# A nanobody against the helical face of RaiA

The target is the bacterial ribosome-associated translation inhibitor RaiA.

Target sequence: MKLTITSRHFKAGEELESLVREALEHVRSFHDGVIGADVVLERANNACSAEFVLKLNGKTLVAKETAEDFFKAIHGAREALVRQIRKLKTKEQRWER

Starting nanobody: QVQLVESGGGLVQAGGSLRLSCAASRRTDGISAMAWFRQAPGKEREFVAKILWYAGGTTYGDSVKGRFTISRDKGKNTVYLQMDSLKPEDTAVYYCAATEMLSLSVSPSAFDYWGQGTQVTVSS

Co-folded model of the target and the binder:
Amino acid sequence: MKLTITSRHFKAGEELESLVREALEHVRSFHDGVIGADVVLERANNACSAEFVLKLNGKTLVAKETAEDFFKAIHGAREALVRQIRKLKTKEQRWER
Amino acid sequence: QVQLVESGGGLVQAGGSLRLSCAASRRTDGISAMAWFRQAPGKEREFVAKILWYAGGTTYGDSVKGRFTISRDKGKNTVYLQMDSLKPEDTAVYYCAATEMLSLSVSPSAFDYWGQGTQVTVSS
């Protein structure tokens, strides 16, 4: 999977980037069609945001979460993407017949 | 719910090696990390090692770094702890743990699921 992580107005450490990779590998386990992701981490006004732009099969799924720390923001974005993928897979399976 | 079962404990001479295994008896599709903790008599549980389940990133406690190696086999829903250059101070009950949360925490409170433990005894 092709992954780009951009950090705005701060330097993301190896540990934070490892959690982003874990979140994305987890999301990819739900759908074989995931080909890449662009992730933007931003700290502003005592809040942390994580925006995930997930690319799969000619579609793009987007989740952006803002929280008090990056761990909560990344976790929330992962959960939103998993919900979107499950919806997409249910729709795909229904129409395959 | 994940159920965790440890194996591979036993008695070994100082300088020896053991390999612990922890099998999840159910699906792990909600798990973000698995870890090993240990508890010696009269002491609190100590973090040993953690592995991020999908990406495979590892973290080690200072007292075991360079001697122990954590790994996982996603196909077998199993995490392993290779313990080399064992010392009497490594004597403890070793616990497997798992969590669904994305976190850098190595505190026992960050882990949702626990095994029953396996005894490791290192003699002089």
């Amino acid at each position: 999977m092709k992954l780009t992580i951009t950090s705005r107005h701060f330097k993301a450490g190896e540990e934070l980037e490892s959690l982003v990779r874990e979140a994305l590998e987890h999301v990819r386990s739900f759908h074989d069609g995931v080909i890449g992701a662009d992730v933007v981490l931003e700290r502003a006004n005592n809040a942390c945001s994580a925006e995930f732009v997930l690319k799969l099969n000619g579609k793009t799924l987007v989740a952006k979460e803002t929280a008090e720390d990056f761990f909560k923001a990344i976790h929330g974005a992962r959960e939103a993407l998993v919900r979107q993928i499950r919806k997409l897979k249910t729709k795909e399976q229904r129409w395959e017949r | 719910q994940v159920q965790l079962v440890e194996s591979g404990g036993g008695l070994v001479q100082a300088g020896g090696s053991l390999r612990l295994s922890c099998a999840a008896s159910r699906r792990t599709d909600g798990i973000s990390a698995m870890a090993w903790f240990r508890q010696a008599p009269g002491k609190e549980r100590e973090f040993v090692a953690k592995i991020l389940w999908y990406a495979g990133g590892t973290t080690y406690g200072d007292s075991v770094k360079g001697r122990f190696t954590i790994s996982r086999d996603k196909g077998k829903n199993t995490v392993y702890l290779q313990m080399d250059s064992l010392k009497p101070e490594d004597t403890a009950v070793y616990y497997c743990a798992a969590t669904e949360m994305l976190s850098l925490s190595v505190s026992p409170s960050a882990f949702d699921y626990w095994g029953q433990g396996t005894q490791v005894t290192v003699s002089s």

The site is helical. One stretch of the target, from Glu15 to Ser29, offers several glutamates along with Leu19 and His26, while another contributes Phe71, Lys72, His75 and Arg78. The nanobody meets it with all three CDR loops. Numbering is sequential along each chain, not an antibody scheme.

Every structure and binding outcome here is computed, not measured. Each candidate makes one replacement in the baseline, the best design so far, and is compared with it.

## Contacts across the three loops

Leu102Gly removes a CDR3 side chain that rests against the target's Glu22, Ile74, His75 and Arg78. Predicted affinity falls. The glycine only grazes target Leu19 and Phe71, although binder Met101 gains contact with Lys72. Lost packing, a more flexible loop, or both may be responsible.

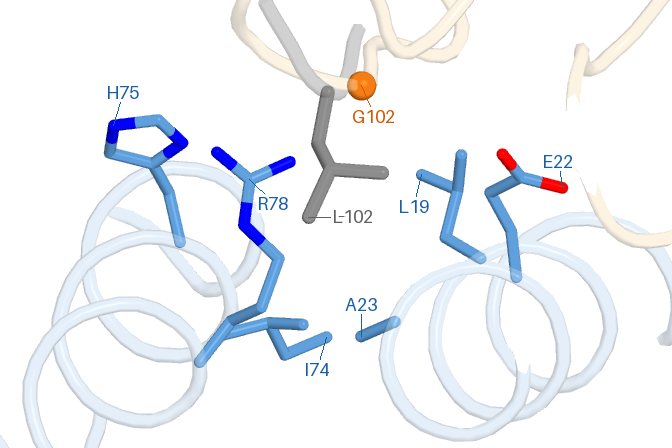
Leu102Gly, with the old side chain in gray, the new residue in orange, and target residues including Glu22, Ile74, His75 and Arg78 in blue. Dashes in these pictures mark polar contacts in a single prediction; a bond that most other predictions lack is treated as absent in the text.

Tyr54Asp changes a CDR2 residue that lies along the target's Glu22, Glu25, His26 and Ser29 and hydrogen-bonds to Glu22 through the backbone. The candidate is predicted to bind worse, and no reliable pose emerges. A short acidic side chain probably suits a surface bearing glutamates poorly.

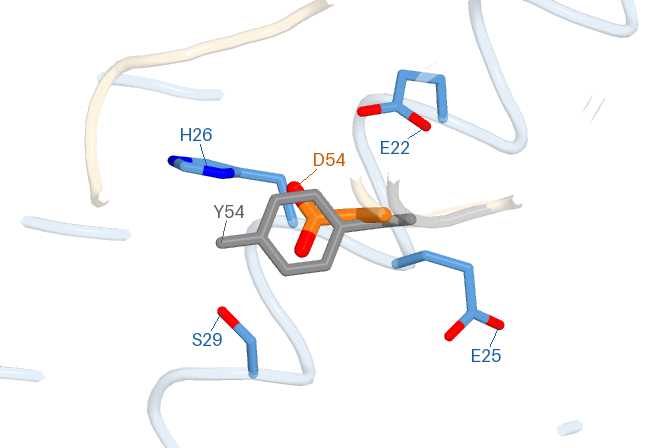
Tyr54Asp beside target Glu22, Glu25, His26 and Ser29.

In CDR1, Asp29Ser replaces a residue whose link to the target is a backbone hydrogen bond with His26. Predicted binding is essentially unchanged. Serine keeps that bond, suggesting that the acidic side chain contributes little.

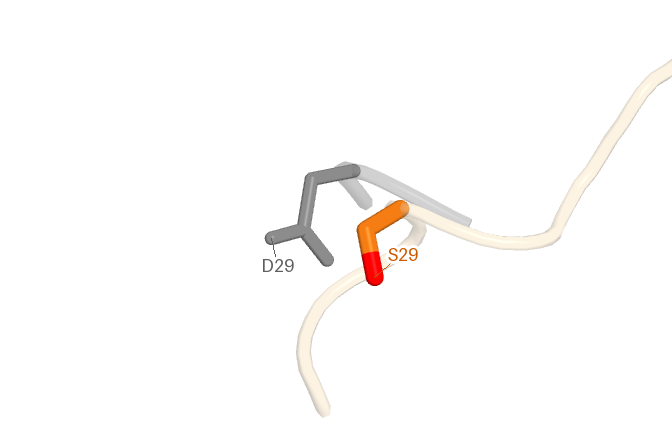
Asp29Ser, with no target residue near enough to be drawn.

## CDR2 along the acidic helix

Ala55Asn enlarges a small residue that sits against the target's Arg21, Glu22 and Glu25, with a backbone hydrogen bond to Glu22. Predicted affinity falls sharply. The complex cannot be modelled with confidence, perhaps because the amide needs more room than this close approach allows.

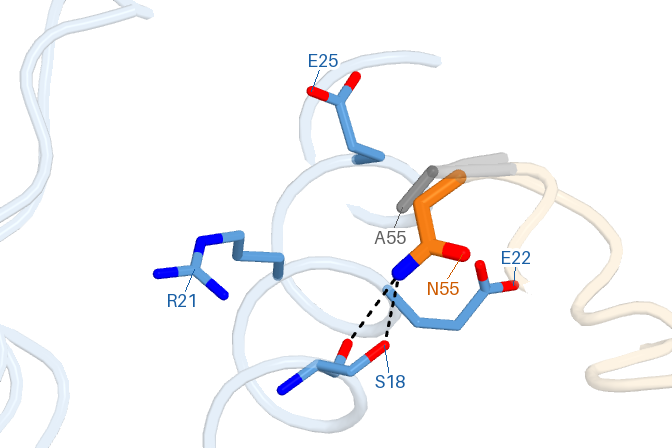
Ala55Asn near target Ser18, Arg21, Glu22 and Glu25.

Tyr54Thr puts a short, branched side chain in place of the ring spanning target Glu22, Glu25, His26 and Ser29. Predicted binding is greatly reduced, and the placement of the nanobody becomes uncertain. Threonine has a hydroxyl too, but presumably lacks the reach and flat surface of tyrosine.

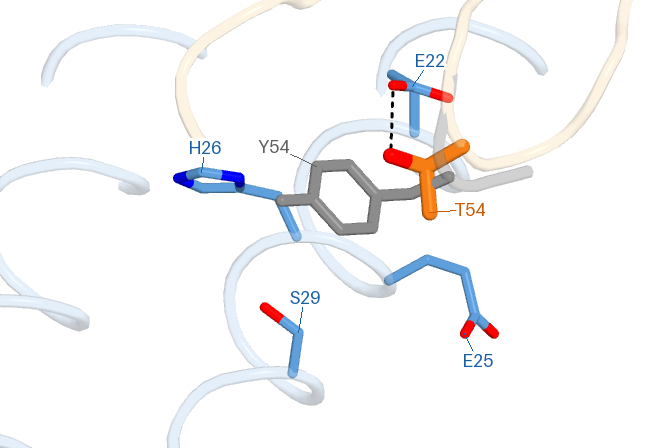
Tyr54Thr with target Glu22, Glu25, His26 and Ser29.

Leu52Ile swaps one isomer for another where the binder touches the target's Ser18, Leu19 and Glu22. This candidate is predicted to bind much worse and yields no dependable pose. Isoleucine is similarly hydrophobic but branches at the beta carbon, next to the backbone, so shape is the likely problem.

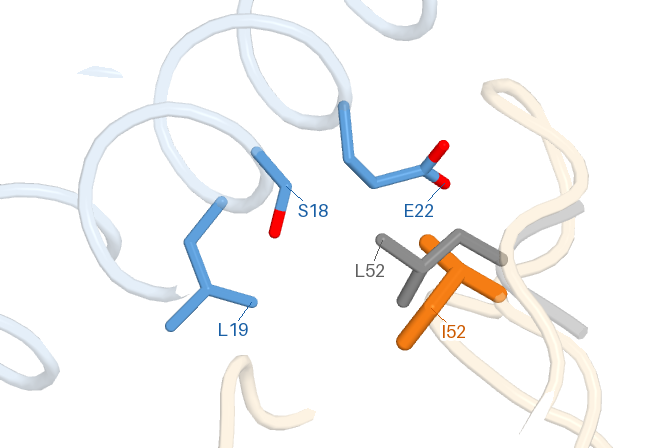
Leu52Ile facing target Ser18, Leu19 and Glu22.

## CDR3 at the Leu19 and Phe71 patch

Leu104Ile makes the same swap in CDR3, where leucine contacts the target's Glu15, Leu19 and Phe71. Predicted affinity rises, and this candidate becomes the baseline. Isoleucine touches the same residues, so the contacts alone do not explain the gain. Its shape may fit this largely nonpolar patch more closely.

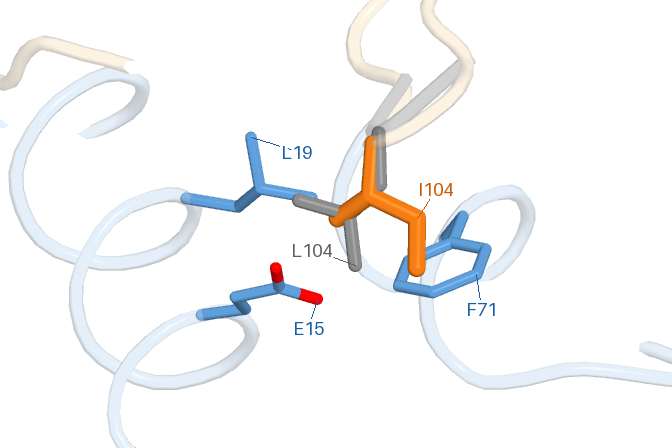
Leu104Ile with target Glu15, Leu19 and Phe71.

## CDR2 and CDR3 around Glu22

Ala55Gln introduces a long polar side chain where alanine meets target Arg21, Glu22 and Glu25. Predicted binding is reduced. Glutamine retains the backbone bond and packing with Glu22 but loses Arg21 and Glu25. Both amides probably fit this space poorly, though the more flexible glutamine may find it easier to turn aside.

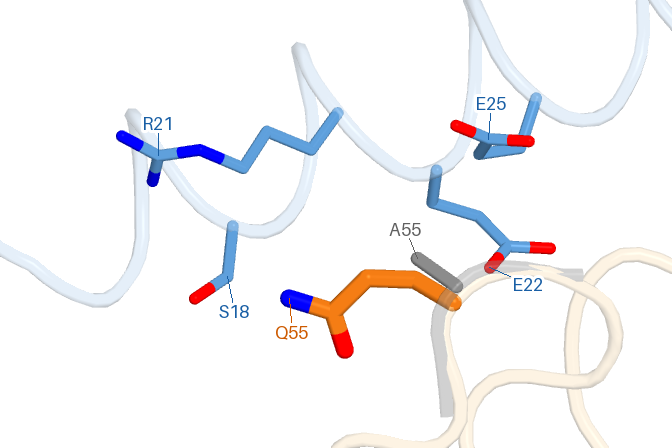
Ala55Gln near target Ser18, Arg21, Glu22 and Glu25.

Tyr54Leu substitutes an aliphatic group for the ring that covers target Glu22, Glu25, His26 and Ser29. Predicted affinity falls steeply. Leucine keeps the backbone bond and most of the packing but misses Ser29. Hydrogen bonds also disappear from binder Asp29 to target His26, from Ser32 to Arg78, and from Trp53 to Glu22. The tyrosine may therefore help seat the neighboring loop as well as its own.

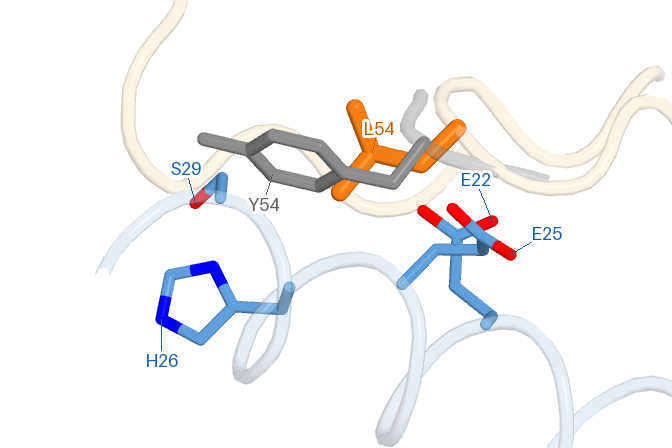
Leu at position 54, from Tyr54Leu, beside target Glu22, Glu25, His26 and Ser29.

Leu102His brings a polar ring to the spot bordered by the target's Glu22, Ile74, His75 and Arg78. The candidate is predicted to bind far worse, with no well-defined pose. A rigid imidazole that needs hydrogen-bond partners may be hard to bury here.

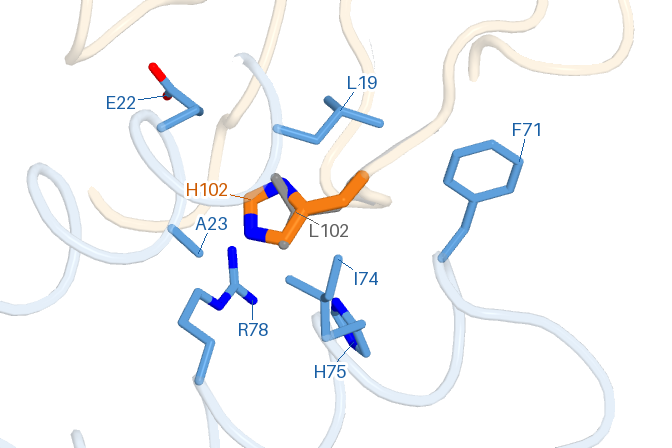
Leu102His among target residues including Leu19, Glu22, Ile74, His75 and Arg78.

Tyr54Met places a flexible chain where tyrosine touches target Glu22, Glu25, His26 and Ser29. Predicted binding is reduced. Like leucine, methionine keeps the backbone bond and contacts Glu22, Glu25 and His26 but not Ser29. The penalty is milder, possibly because an unbranched chain adapts better and leaves the surrounding hydrogen bonds intact.

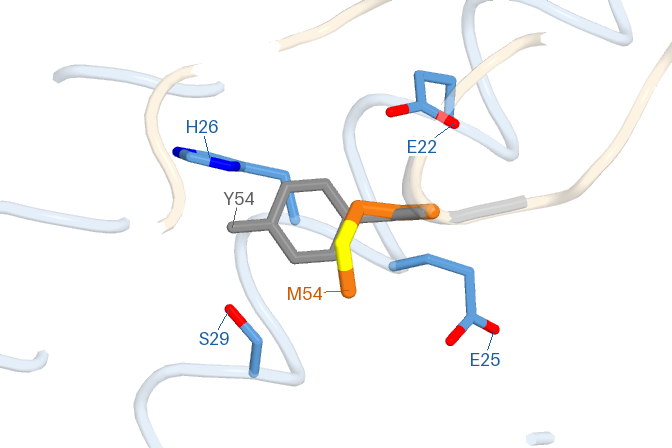
Tyr54Met alongside target Glu22, Glu25, His26 and Ser29.

Leu52Asn makes the residue facing target Ser18, Leu19 and Glu22 polar. Predicted affinity falls, though less than with isoleucine. Asparagine hydrogen-bonds to Ser18 and stays against Glu22, but no longer touches Leu19. It branches at the same carbon as leucine, which may preserve the fit, while the new bond apparently fails to repay the lost hydrophobic contact.

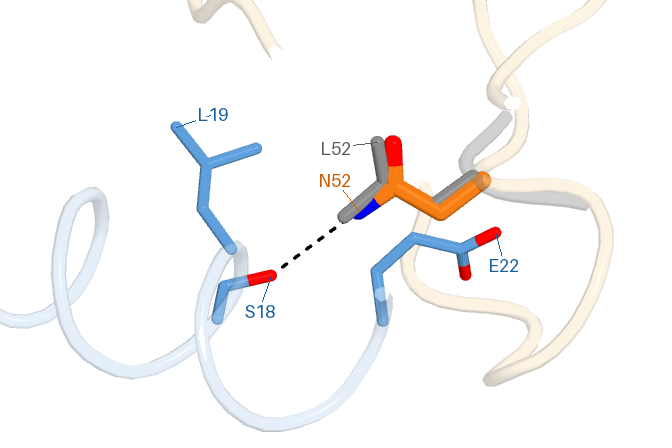
Leu52Asn with target Ser18, Leu19 and Glu22.

Leu102Met straightens the nonpolar side chain that contacts target Glu22, Ile74, His75 and Arg78. Predicted binding stays about the same, so the baseline keeps leucine. Methionine retains Glu22 and His75 and trades Ile74 and Arg78 for Leu19 and Ala23, while binder Ser32 loses its hydrogen bond to Arg78. The position seems to accept more than one nonpolar arrangement.

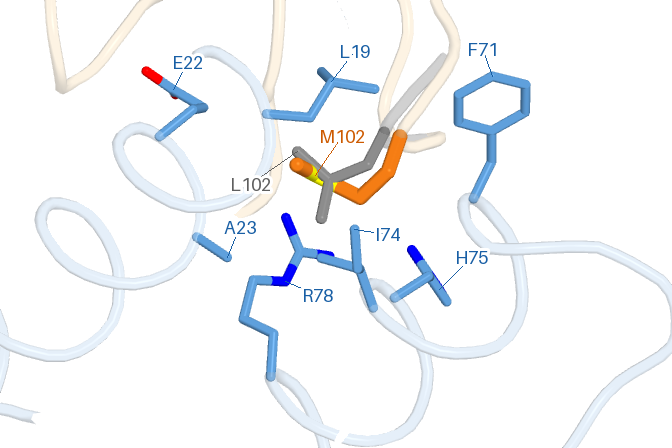
Leu102Met surrounded by target residues including Leu19, Glu22, Ala23 and His75.

Leu52Ile returns, now on the baseline carrying Ile104, again replacing the leucine against target Ser18, Leu19 and Glu22. Predicted binding is severely reduced, and the pose is once more unresolved. The change in CDR3 evidently does not make beta branching acceptable here.

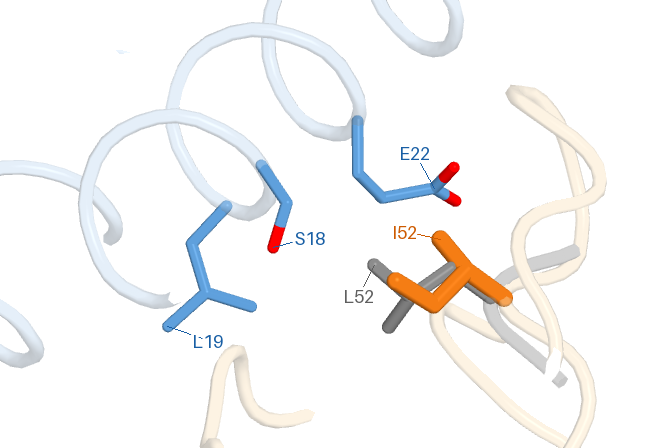
Leu52Ile next to target Ser18, Leu19 and Glu22.

## CDR1 beside His26

Asp29Gly strips the side chain from the residue that has a backbone hydrogen bond with target His26. Predicted affinity holds about level, and the baseline stands. Glycine makes no persistent contact with the target, so even that backbone bond appears dispensable.

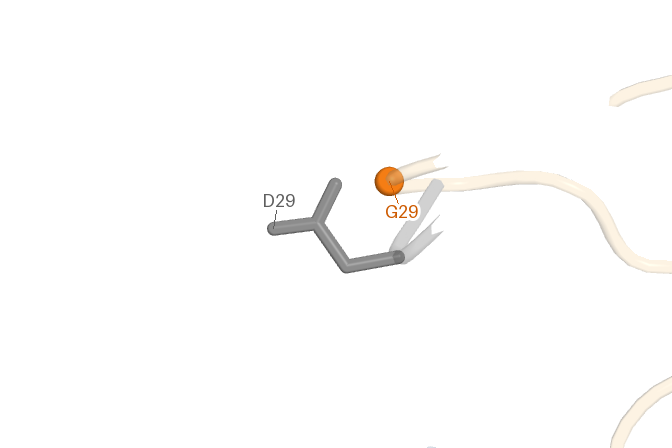
Asp29Gly, with no target residue close enough to show.

## CDR3 between the helices

Leu102Pro puts a backbone-constraining ring in place of the leucine touching target Glu22, Ile74, His75 and Arg78. Predicted binding is improved, and the proline joins Ile104 in the baseline.

Proline itself contacts only Leu19, but its surroundings rearrange. Binder Met101 gains target Lys72, Ser103 gains Phe71, Ser32 moves its hydrogen bond from Arg78 to Glu22, and Ile104 leaves Leu19. Glycine also gave up leucine's contacts and brought Met101 to Lys72, so those changes alone cannot explain the gain. More plausibly, proline holds the loop in a favorable shape while keeping some nonpolar packing.

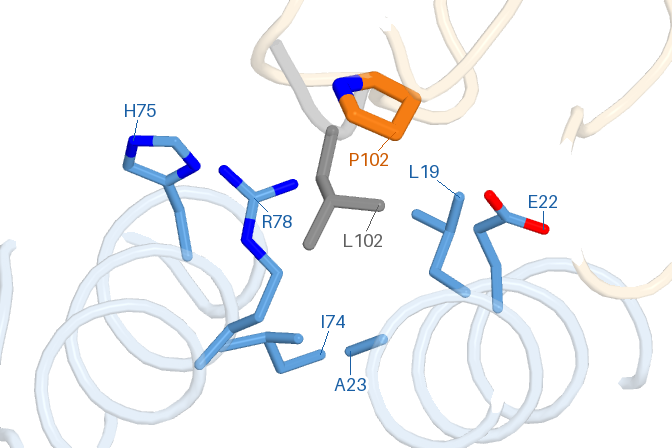
Leu102Pro amid target residues including Leu19, Glu22, Ile74, His75 and Arg78.

Ile104Lys adds a positive charge where isoleucine now touches the target's Glu15 and Phe71. Predicted affinity drops a long way. Lysine contacts the same residues but forms no salt bridge with Glu15. Binder Ser32 exchanges its bond to Glu22 for bonds to His26 and Arg78, and Ala55 loses Glu25. The charge may be costly beside Phe71, and the distant changes suggest that the whole nanobody shifts.

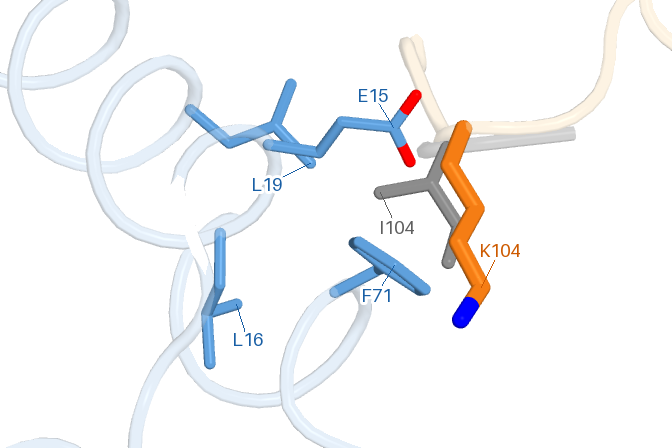
Ile104Lys near target Glu15, Leu16, Leu19 and Phe71.

## CDR2 from Ser18 to Ser29

Tyr54Leu is repeated with Pro102 and Ile104 in place, removing the ring that lies over target Glu22, Glu25, His26 and Ser29. The candidate is predicted to bind much worse, this time without a trustworthy pose. The altered CDR3 does not appear to relieve the need for tyrosine.

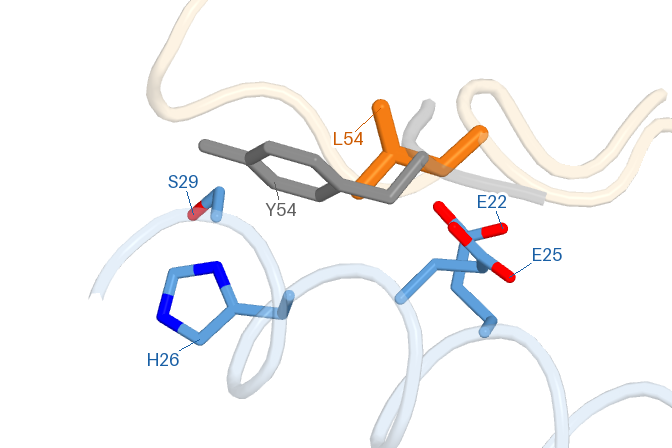
Tyr54Leu against target Glu22, Glu25, His26 and Ser29.

Leu52Val shortens the side chain in contact with target Ser18, Leu19 and Glu22. Predicted affinity falls heavily, and no convincing arrangement of the complex is found. Valine shares isoleucine's beta branch, which strengthens the inference that bulk near the backbone fits badly here.

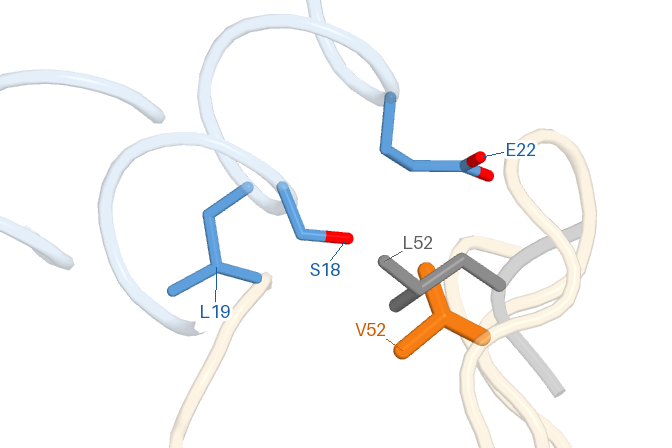
Leu52Val opposite target Ser18, Leu19 and Glu22.

## What the RaiA surface favors

The best design carries Leu102Pro/Leu104Ile. It is predicted to bind far better than the starting nanobody, although its modelled interface is only moderately confident.

Final nanobody: QVQLVESGGGLVQAGGSLRLSCAASRRTDGISAMAWFRQAPGKEREFVAKILWYAGGTTYGDSVKGRFTISRDKGKNTVYLQMDSLKPEDTAVYYCAATEMPSISVSPSAFDYWGQGTQVTVSS

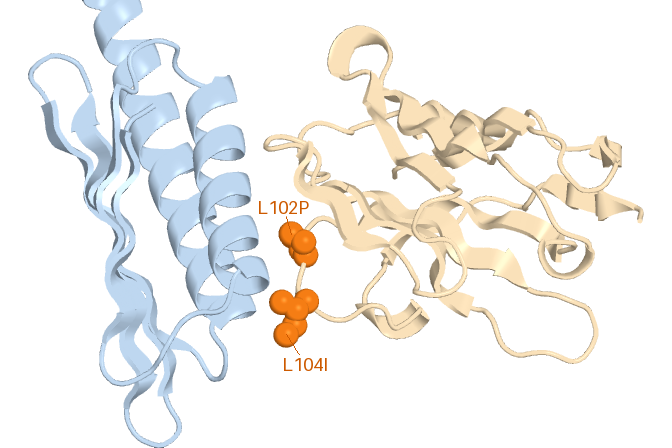
The whole final complex, with the target in pale blue, the binder in pale orange, and the side chains that differ from the start as orange spheres.

The predictions favor keeping CDR2 close against target Glu22, which has backbone hydrogen bonds with binder Trp53, Tyr54 and Ala55. They prefer leucine at position 52 to reach Leu19, tyrosine at 54 to span the helix as far as Ser29, and a small alanine at 55. Every replacement tried at these positions lowers predicted affinity.

In CDR3, the predictions favor compact nonpolar residues: proline at 102 against target Leu19, and isoleucine at 104 against Glu15 and Phe71. Binder Glu100, Met101 and Ser103 extend the interface to Arg78, Lys72, His75 and Phe71, but their importance is untested. Position 29 in CDR1 tolerates serine or glycine.

The choices to avoid, by these predictions, are beta-branched or polar residues at 52, smaller nonaromatic residues at 54, amides at 55, glycine or histidine at 102, and lysine at 104. Hydrophobicity alone is a poor guide, since this surface appears to need the particular shape that fits each position.